The starting design was a 92-residue minibinder against UPF0235 protein HPP66_09035 from Planctomycetota. Every structure and every effect on binding described here was computed, not measured.

Target sequence: MSNLAVQEINGGVVFTAKIVPGSRQTCVCGLLDEMLKIKVSAPPEKGKANKSLLDFLAKQLGVKKNAVSIISGKTSAVKSVQVLGISVEHLSKKLNLNKQSSDQ

Starting binder: SEEELEEEERELRRLLRVARALKRINRRLRKRYKRPPPIRIRVGGYPAILNPASPGGPVVVKVKPGVYKLYDSVNEMERAVRRALRRLARRR

Predicted structure:
Amino acid sequence: MSNLAVQEINGGVVFTAKIVPGSRQTCVCGLLDEMLKIKVSAPPEKGKANKSLLDFLAKQLGVKKNAVSIISGKTSAVKSVQVLGISVEHLSKKLNLNKQSSDQ
Amino acid sequence: SEEELEEEERELRRLLRVARALKRINRRLRKRYKRPPPIRIRVGGYPAILNPASPGGPVVVKVKPGVYKLYDSVNEMERAVRRALRRLARRR
């Protein structure tokens, strides 16, 4: 199903990210099977893909880098991601999956 | 089990009614306001958040305590639930 399952926790949210090997640019590809699909610009190598993913999500969601962490699946293409300091509403606004424009 | 399948169908049909109502609300808000704010609403017993200012209207539905489903549009929510109902029908 084309949705994202989001678990609300004390102080933030948890969701599943599926890492897709991909293009030259890291980007959100869509929602599938309760996961957020993210293309990562580098081949999947331990550590490098994870740091790139976390940096990308922090920027996309407008939070500090240390607010985003992988809480499970660090060596897997399917990862549980925790983001502190945001609400489910904030997440829904920032994921903007149907919009091409990043400009005003 | 048969009981589990019947309960799943009931829930999906409820979510389908919710999706249709959310589509109507989203469209009305977009017609009435230039930049309608996010709105918290309860439809068919489900708390929901609509984002009508964004194209497509991303939507969040609380499906049980602490658990939410996010769809990238109200149209996609309806399509996803209809798809799930069709798949369930094939299993029965």

The binder's fourth strand lay along a strand near the target's N-terminus, with binder G66, Y68 and L70 making backbone hydrogen bonds to target E8, V6 and L4, respectively. Beside this pairing, the binder's sheet covered a target helix, where binder R40 formed a salt bridge with E89 and binder I49 rested against the same glutamate. This was the first working design.

## Candidate 1

The mutation was Y to K at position 68, and predicted affinity worsened sharply. On the fourth strand, the tyrosine had lain against target E8 and V88 and hydrogen-bonded to E8. Lysine might seem a good partner for glutamate, but the variant could not be placed reliably, suggesting that charge was no substitute for the ring.

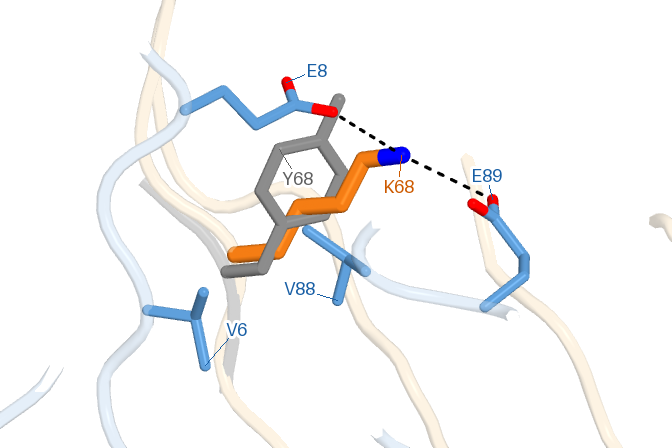
Y to K at position 68 near target V6, E8, V88 and E89, with the old side chain gray, the new one orange and target residues blue. Only one of the repeated predictions is pictured each time, with dashes for its possible hydrogen bonds; a bond that most other predictions lack is treated as absent in the text.

## Candidate 2

With N to V at position 51 and P to Y at position 58, expected affinity sank below the working design's. Both original residues, on the second and third strands, had only grazed the target helix. The tyrosine settled against target S92 and N96 and the valine brushed N96, while binder D72 lost its contact with target L97. Neither mutation could be blamed separately.

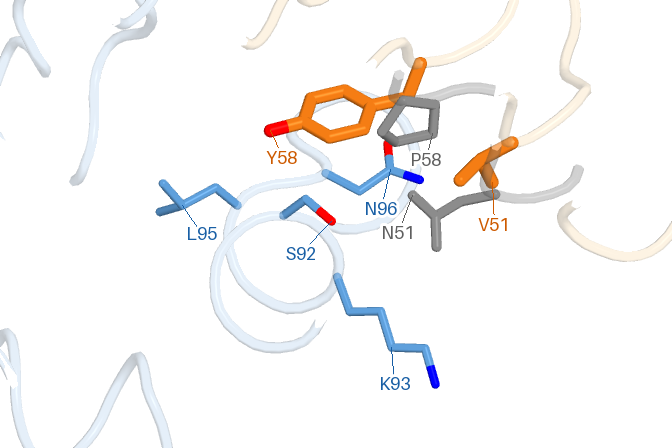
N to V at position 51 and P to Y at position 58, near target S92, K93, L95 and N96.

## Candidate 3

The form with Y to T at position 71 and E to K at position 76 was predicted to perform far worse than the working design. Binder Y71, on the fourth strand, had leaned on target N3, while E76, on the second helix, skimmed target S2. No dependable binding arrangement remained. Losing the ring was a plausible cause, though the charge reversal may have contributed.

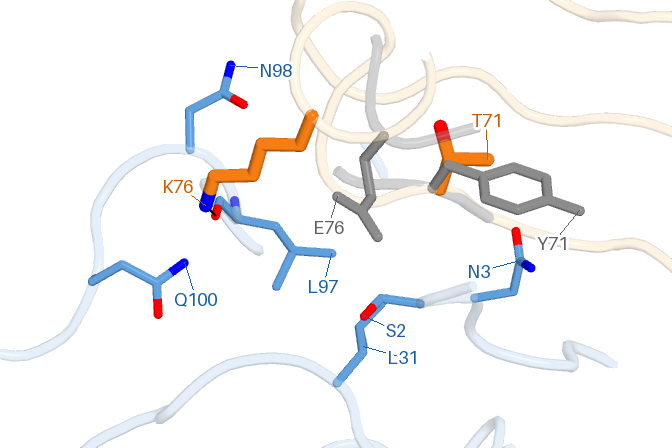
Y to T at position 71 and E to K at position 76, near target S2, N3, L31 and L97.

## Candidate 4

Changing Y to L at position 68 made the modelled binding much worse, and left the complex uncertain. Leucine is hydrophobic, but lacks tyrosine's reach, flat face and hydroxyl. Greasiness alone was apparently not enough beside target E8 and V88.

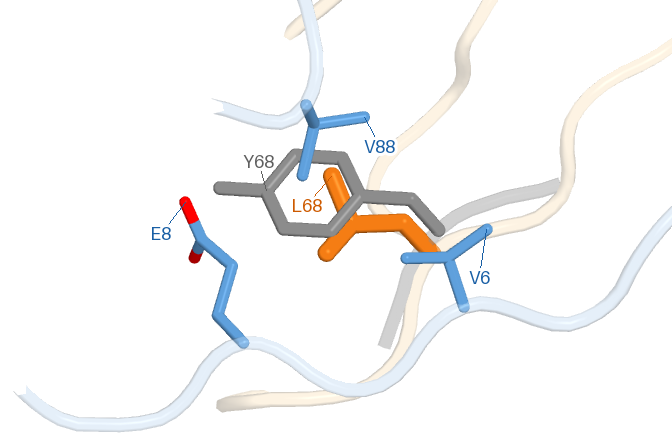
Y to L at position 68, near target V6, E8 and V88.

## Candidate 5

Computed affinity after A to S at position 84 stood about level with the working design's. Neither residue at this second-helix site touched the target consistently, which probably explained the indifference. The alanine stayed.

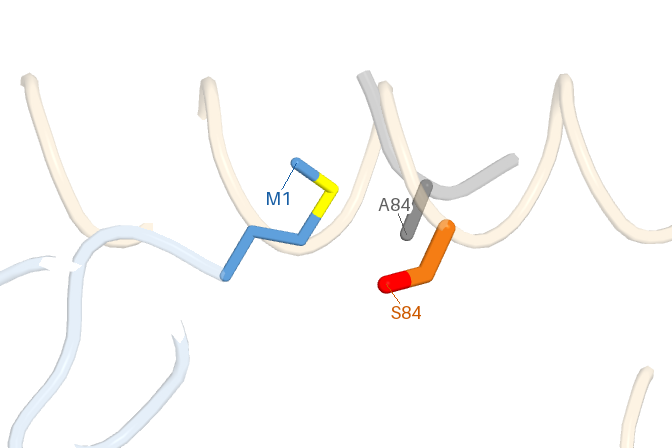
A to S at position 84, with target M1.

## Candidate 6

With N to L at position 51, predicted affinity rose. Asparagine had scarcely reached target S92 and K93, whereas leucine nestled against E89 and K93. Both have hydrocarbon stems beneath their charged tips, which likely suited a nonpolar neighbour. Binder Y68 lost its hydrogen bond to target E8, yet this became the working design.

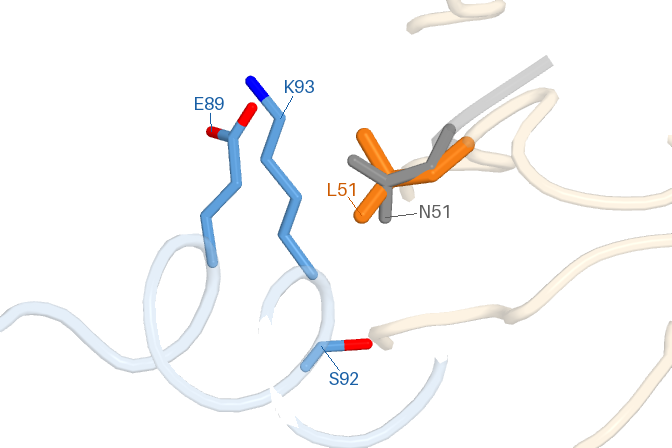
N to L at position 51, near target E89, S92 and K93.

## Candidate 7

Next came L to R at position 70, and computed affinity worsened greatly. From the fourth strand, the leucine had fitted among target L4, V6, L91 and S92, between strand and helix. The arginine variant had no trustworthy placement, presumably because this largely nonpolar pocket could not accommodate a long, charged side chain.

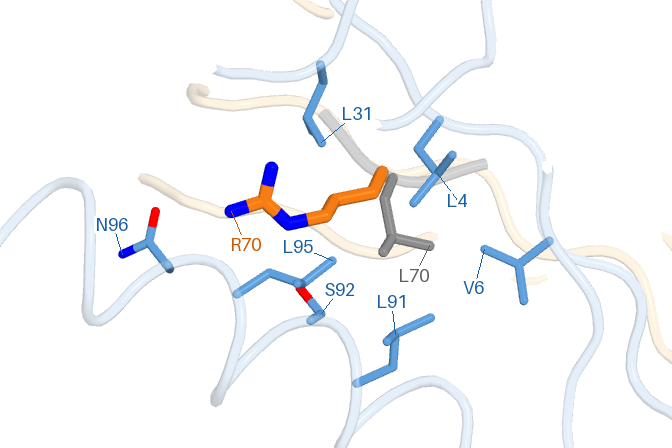
L to R at position 70, laid onto the earlier design's pose near target L4, V6, L91 and S92.

## Candidate 8

For S to N at position 54 with L to K at position 70, expected affinity sank far below the working design's. Binder S54, in a loop, had only brushed target N96 and Q100. No clear complex emerged, and a charge in the leucine's pocket was the likelier cause, although it was not isolated here.

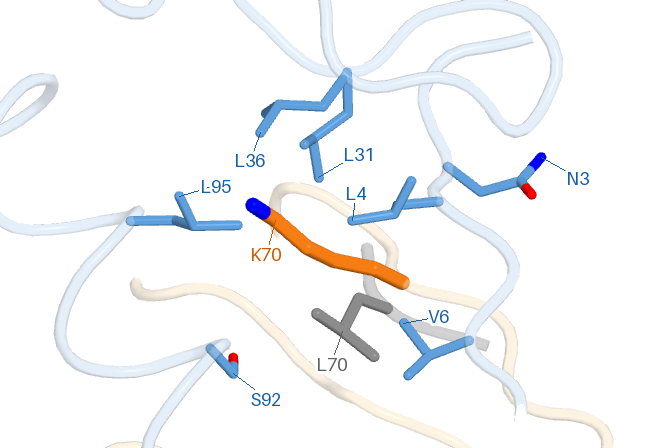
L to K at position 70, overlaid on the earlier design's pose near target L4, V6 and S92.

## Candidate 9

The form with R to H at position 35 and L to W at position 70 performed far worse than the working design in the prediction, and could not be positioned with confidence. Binder R35 had sat in a loop without lasting target contact, so suspicion fell on tryptophan, which was probably too bulky for the pocket.

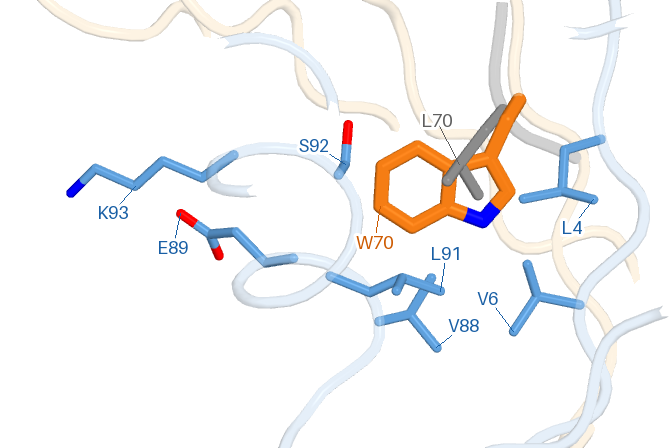
L to W at position 70, laid onto the earlier design's pose near target L4, V6, V88 and L91.

## Candidate 10

Together, Y to L at position 71 and R to W at position 83 made the modelled binding much worse. Binder Y71 had contacted target N3, while R83, on the second helix, had no regular target partner. As in candidate 3, a pair that removed Y71 left no reliable complex, implicating the tyrosine without proving its role.

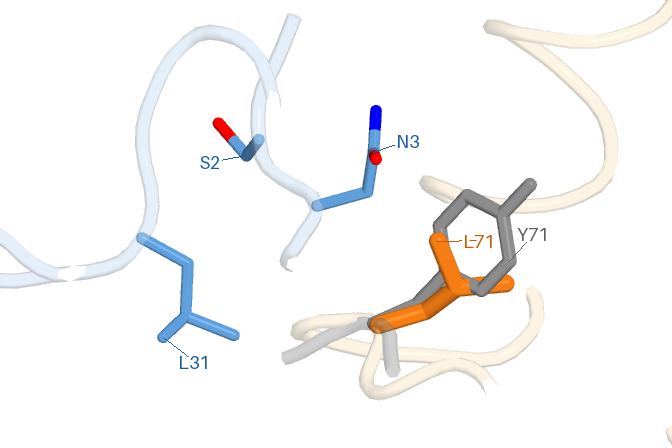
Y to L at position 71, overlaid on the earlier design's pose near target S2, N3 and L31.

## Candidate 11

Predicted affinity after A to G at position 53 and D to P at position 72 stood above the working design's. Both sites were in loops. Binder D72 had touched target L31 and formed a salt bridge with K99; proline gave up the bridge but lay against both L31 and L97. Glycine lost alanine's faint contact with target N96. Elsewhere, binder Y68 regained its hydrogen bond to target E8, and binder K69 met target N3.

Proline's nonpolar ring may have suited the leucines and steadied the end of the strand, though its effect was not separated from glycine's. Both mutations were carried forward.

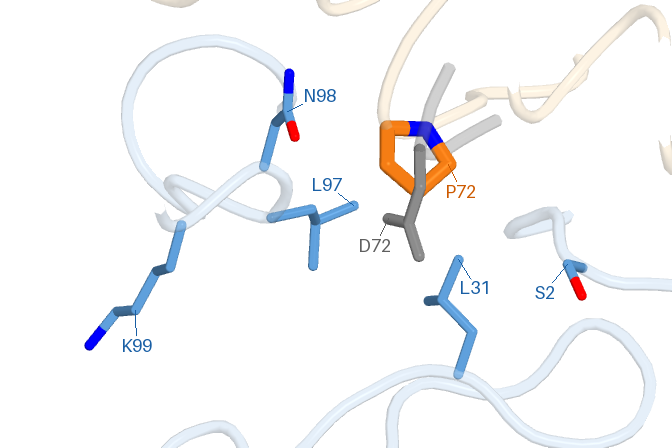
D to P at position 72, near target L31, L97, N98 and K99.

## Candidate 12

With L to F at position 70 and A to I at position 80, computed affinity fell steeply. Phenylalanine kept leucine's contacts and added target L97, while isoleucine, on the second helix, pressed against target M1 and S2. Binder E76 also reached M1, but binder P58 shifted from target S92 to N98, and the contacts Y68 and K69 had just gained disappeared. The contacts alone did not explain so large a drop.

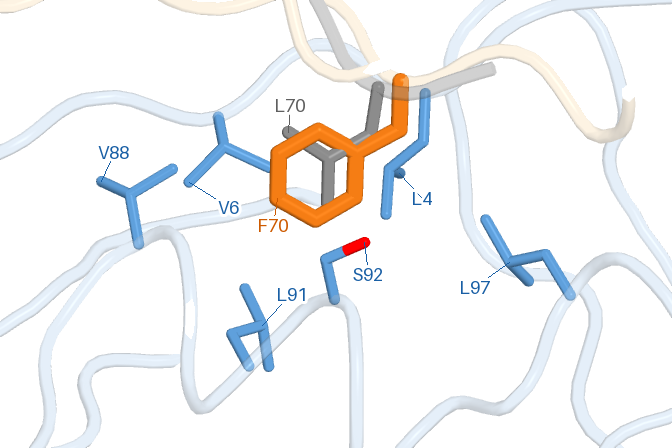
L to F at position 70, near target L4, V6, V88, L91, S92 and L97.

## Candidate 13

Here the mutation was Y to M at position 68, and predicted affinity worsened. Methionine preserved the backbone bond to target V6 and still lay against E8 and V88, but lost the hydrogen bond to E8. Binder V60 gained contact with target V88, while binder L70 slipped off V6. Methionine's flexible, uncharged chain may have imitated tyrosine better than lysine or leucine did. Since candidate 6 had improved without the E8 bond, the ring's shape probably mattered too.

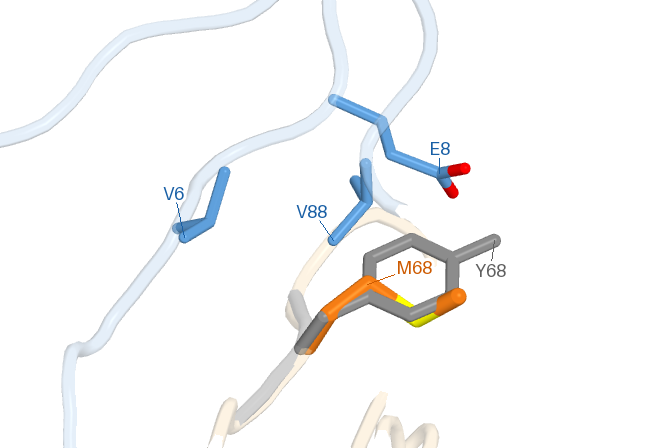
Y to M at position 68, near target V6, E8 and V88.

## Candidate 14

With A to I at position 80 alone, expected affinity rose above the working design's. Alanine had hardly reached target M1 and S2, and the larger isoleucine sat against both, plausibly filling a gap. Binder E76 gained contact with M1, though binder P58 left target S92. The mutation was kept. The result also pointed to phenylalanine as the problem in candidate 12, perhaps through crowding.

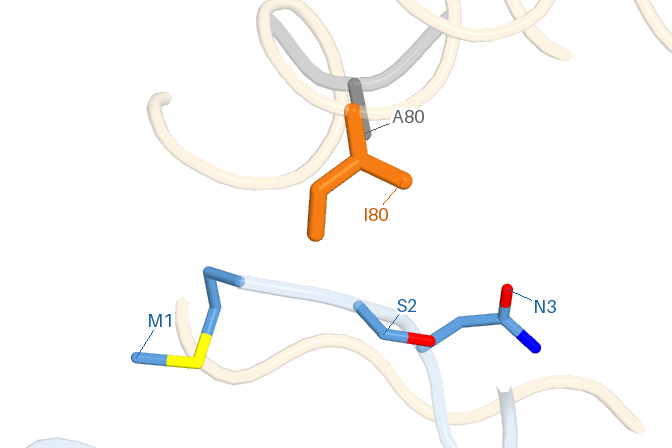
A to I at position 80, near target M1, S2 and N3.

## Candidate 15

The form with L to E at position 70 was predicted to perform far worse than the working design. Leucine had been surrounded by target L4, V6, V88, L91 and S92, and glutamate gave no credible complex. Negative charge seemed as unwelcome there as positive.

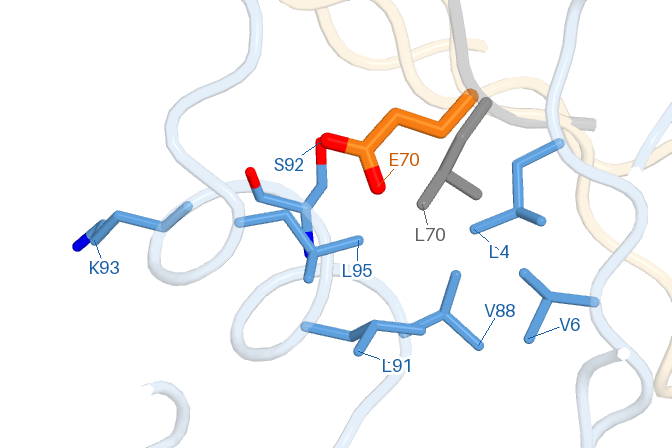
L to E at position 70, laid onto the earlier design's pose near target L4, V6, V88 and L91.

## Candidate 16

Changing V to F at position 60 made little difference to the modelled binding. On the third strand, valine had lightly touched target V88 and S92. Phenylalanine made fuller contact with V88 and E89, but binder Y68 lost its hydrogen bond to target E8. The changes may have offset each other, and valine stayed.

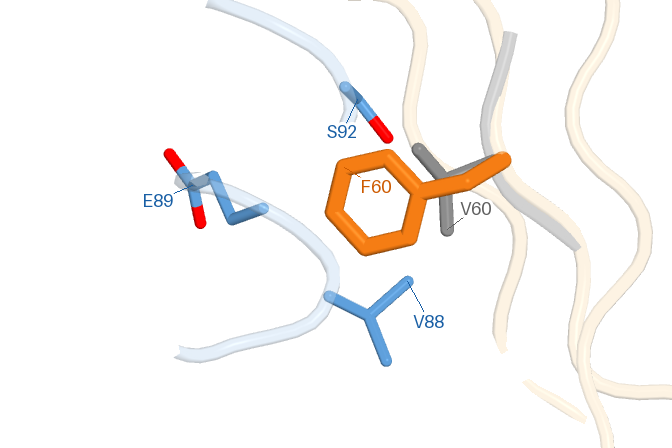
V to F at position 60, near target V88, E89 and S92.

## Candidate 17

Computed affinity after L to R at position 70, now on the updated working design, stood far below that design's. Once again, losing leucine's fit between the target's strand and helix left the placement uncertain. The gains elsewhere apparently could not compensate.

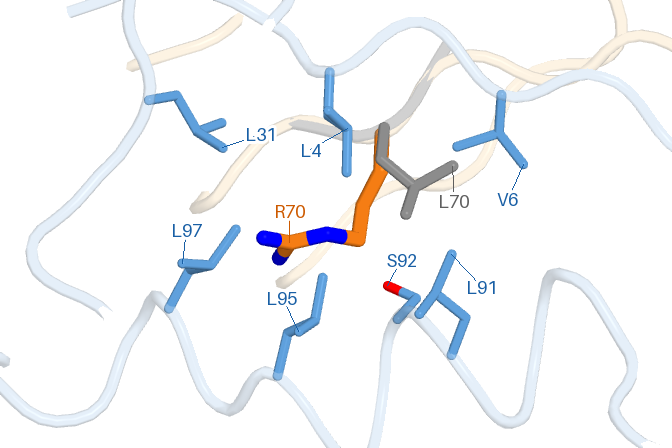
L to R at position 70, overlaid on the earlier design's pose near target L4, V6, L91 and L97.

## What the predictions favored

The best design was candidate 14, predicted to bind far better than the start. It carried N to L at position 51, A to G at position 53, D to P at position 72 and A to I at position 80.

Final binder: SEEELEEEERELRRLLRVARALKRINRRLRKRYKRPPPIRIRVGGYPAILLPGSPGGPVVVKVKPGVYKLYPSVNEMERIVRRALRRLARRR

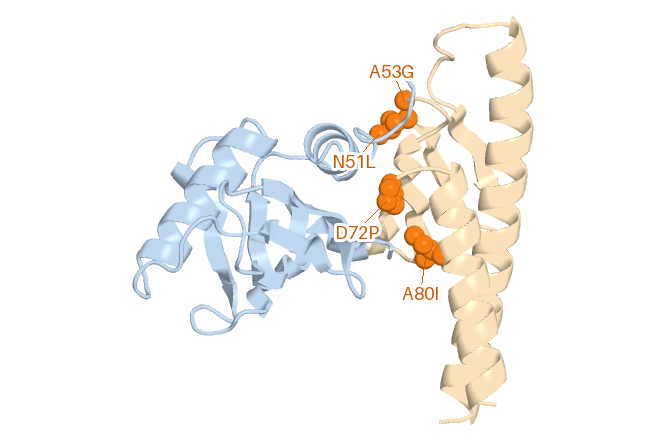
The final complex, with the target pale blue, the binder pale orange and side chains that differ from the start as orange spheres.

The predictions favored a binder strand paired with target L4, V6 and E8, anchored by leucine at binder position 70 in the nonpolar pocket and tyrosine at 68 across target E8 and V88. Tyrosine at 71, against target N3, also seemed worth keeping, although it was only replaced alongside other mutations. Binder R40 and I49 still met target E89 in the confidently modelled final complex, but were never varied.

Around that core, the predictions favored moderately sized nonpolar side chains: leucine at 51 on the target helix, where it ended up against S92; isoleucine at 80 on target M1 and S2; and probably proline at 72 against target M1, L31 and L97. They argued against charges or aromatic bulk at position 70, and against trading the ring at 68 for lysine, leucine or methionine.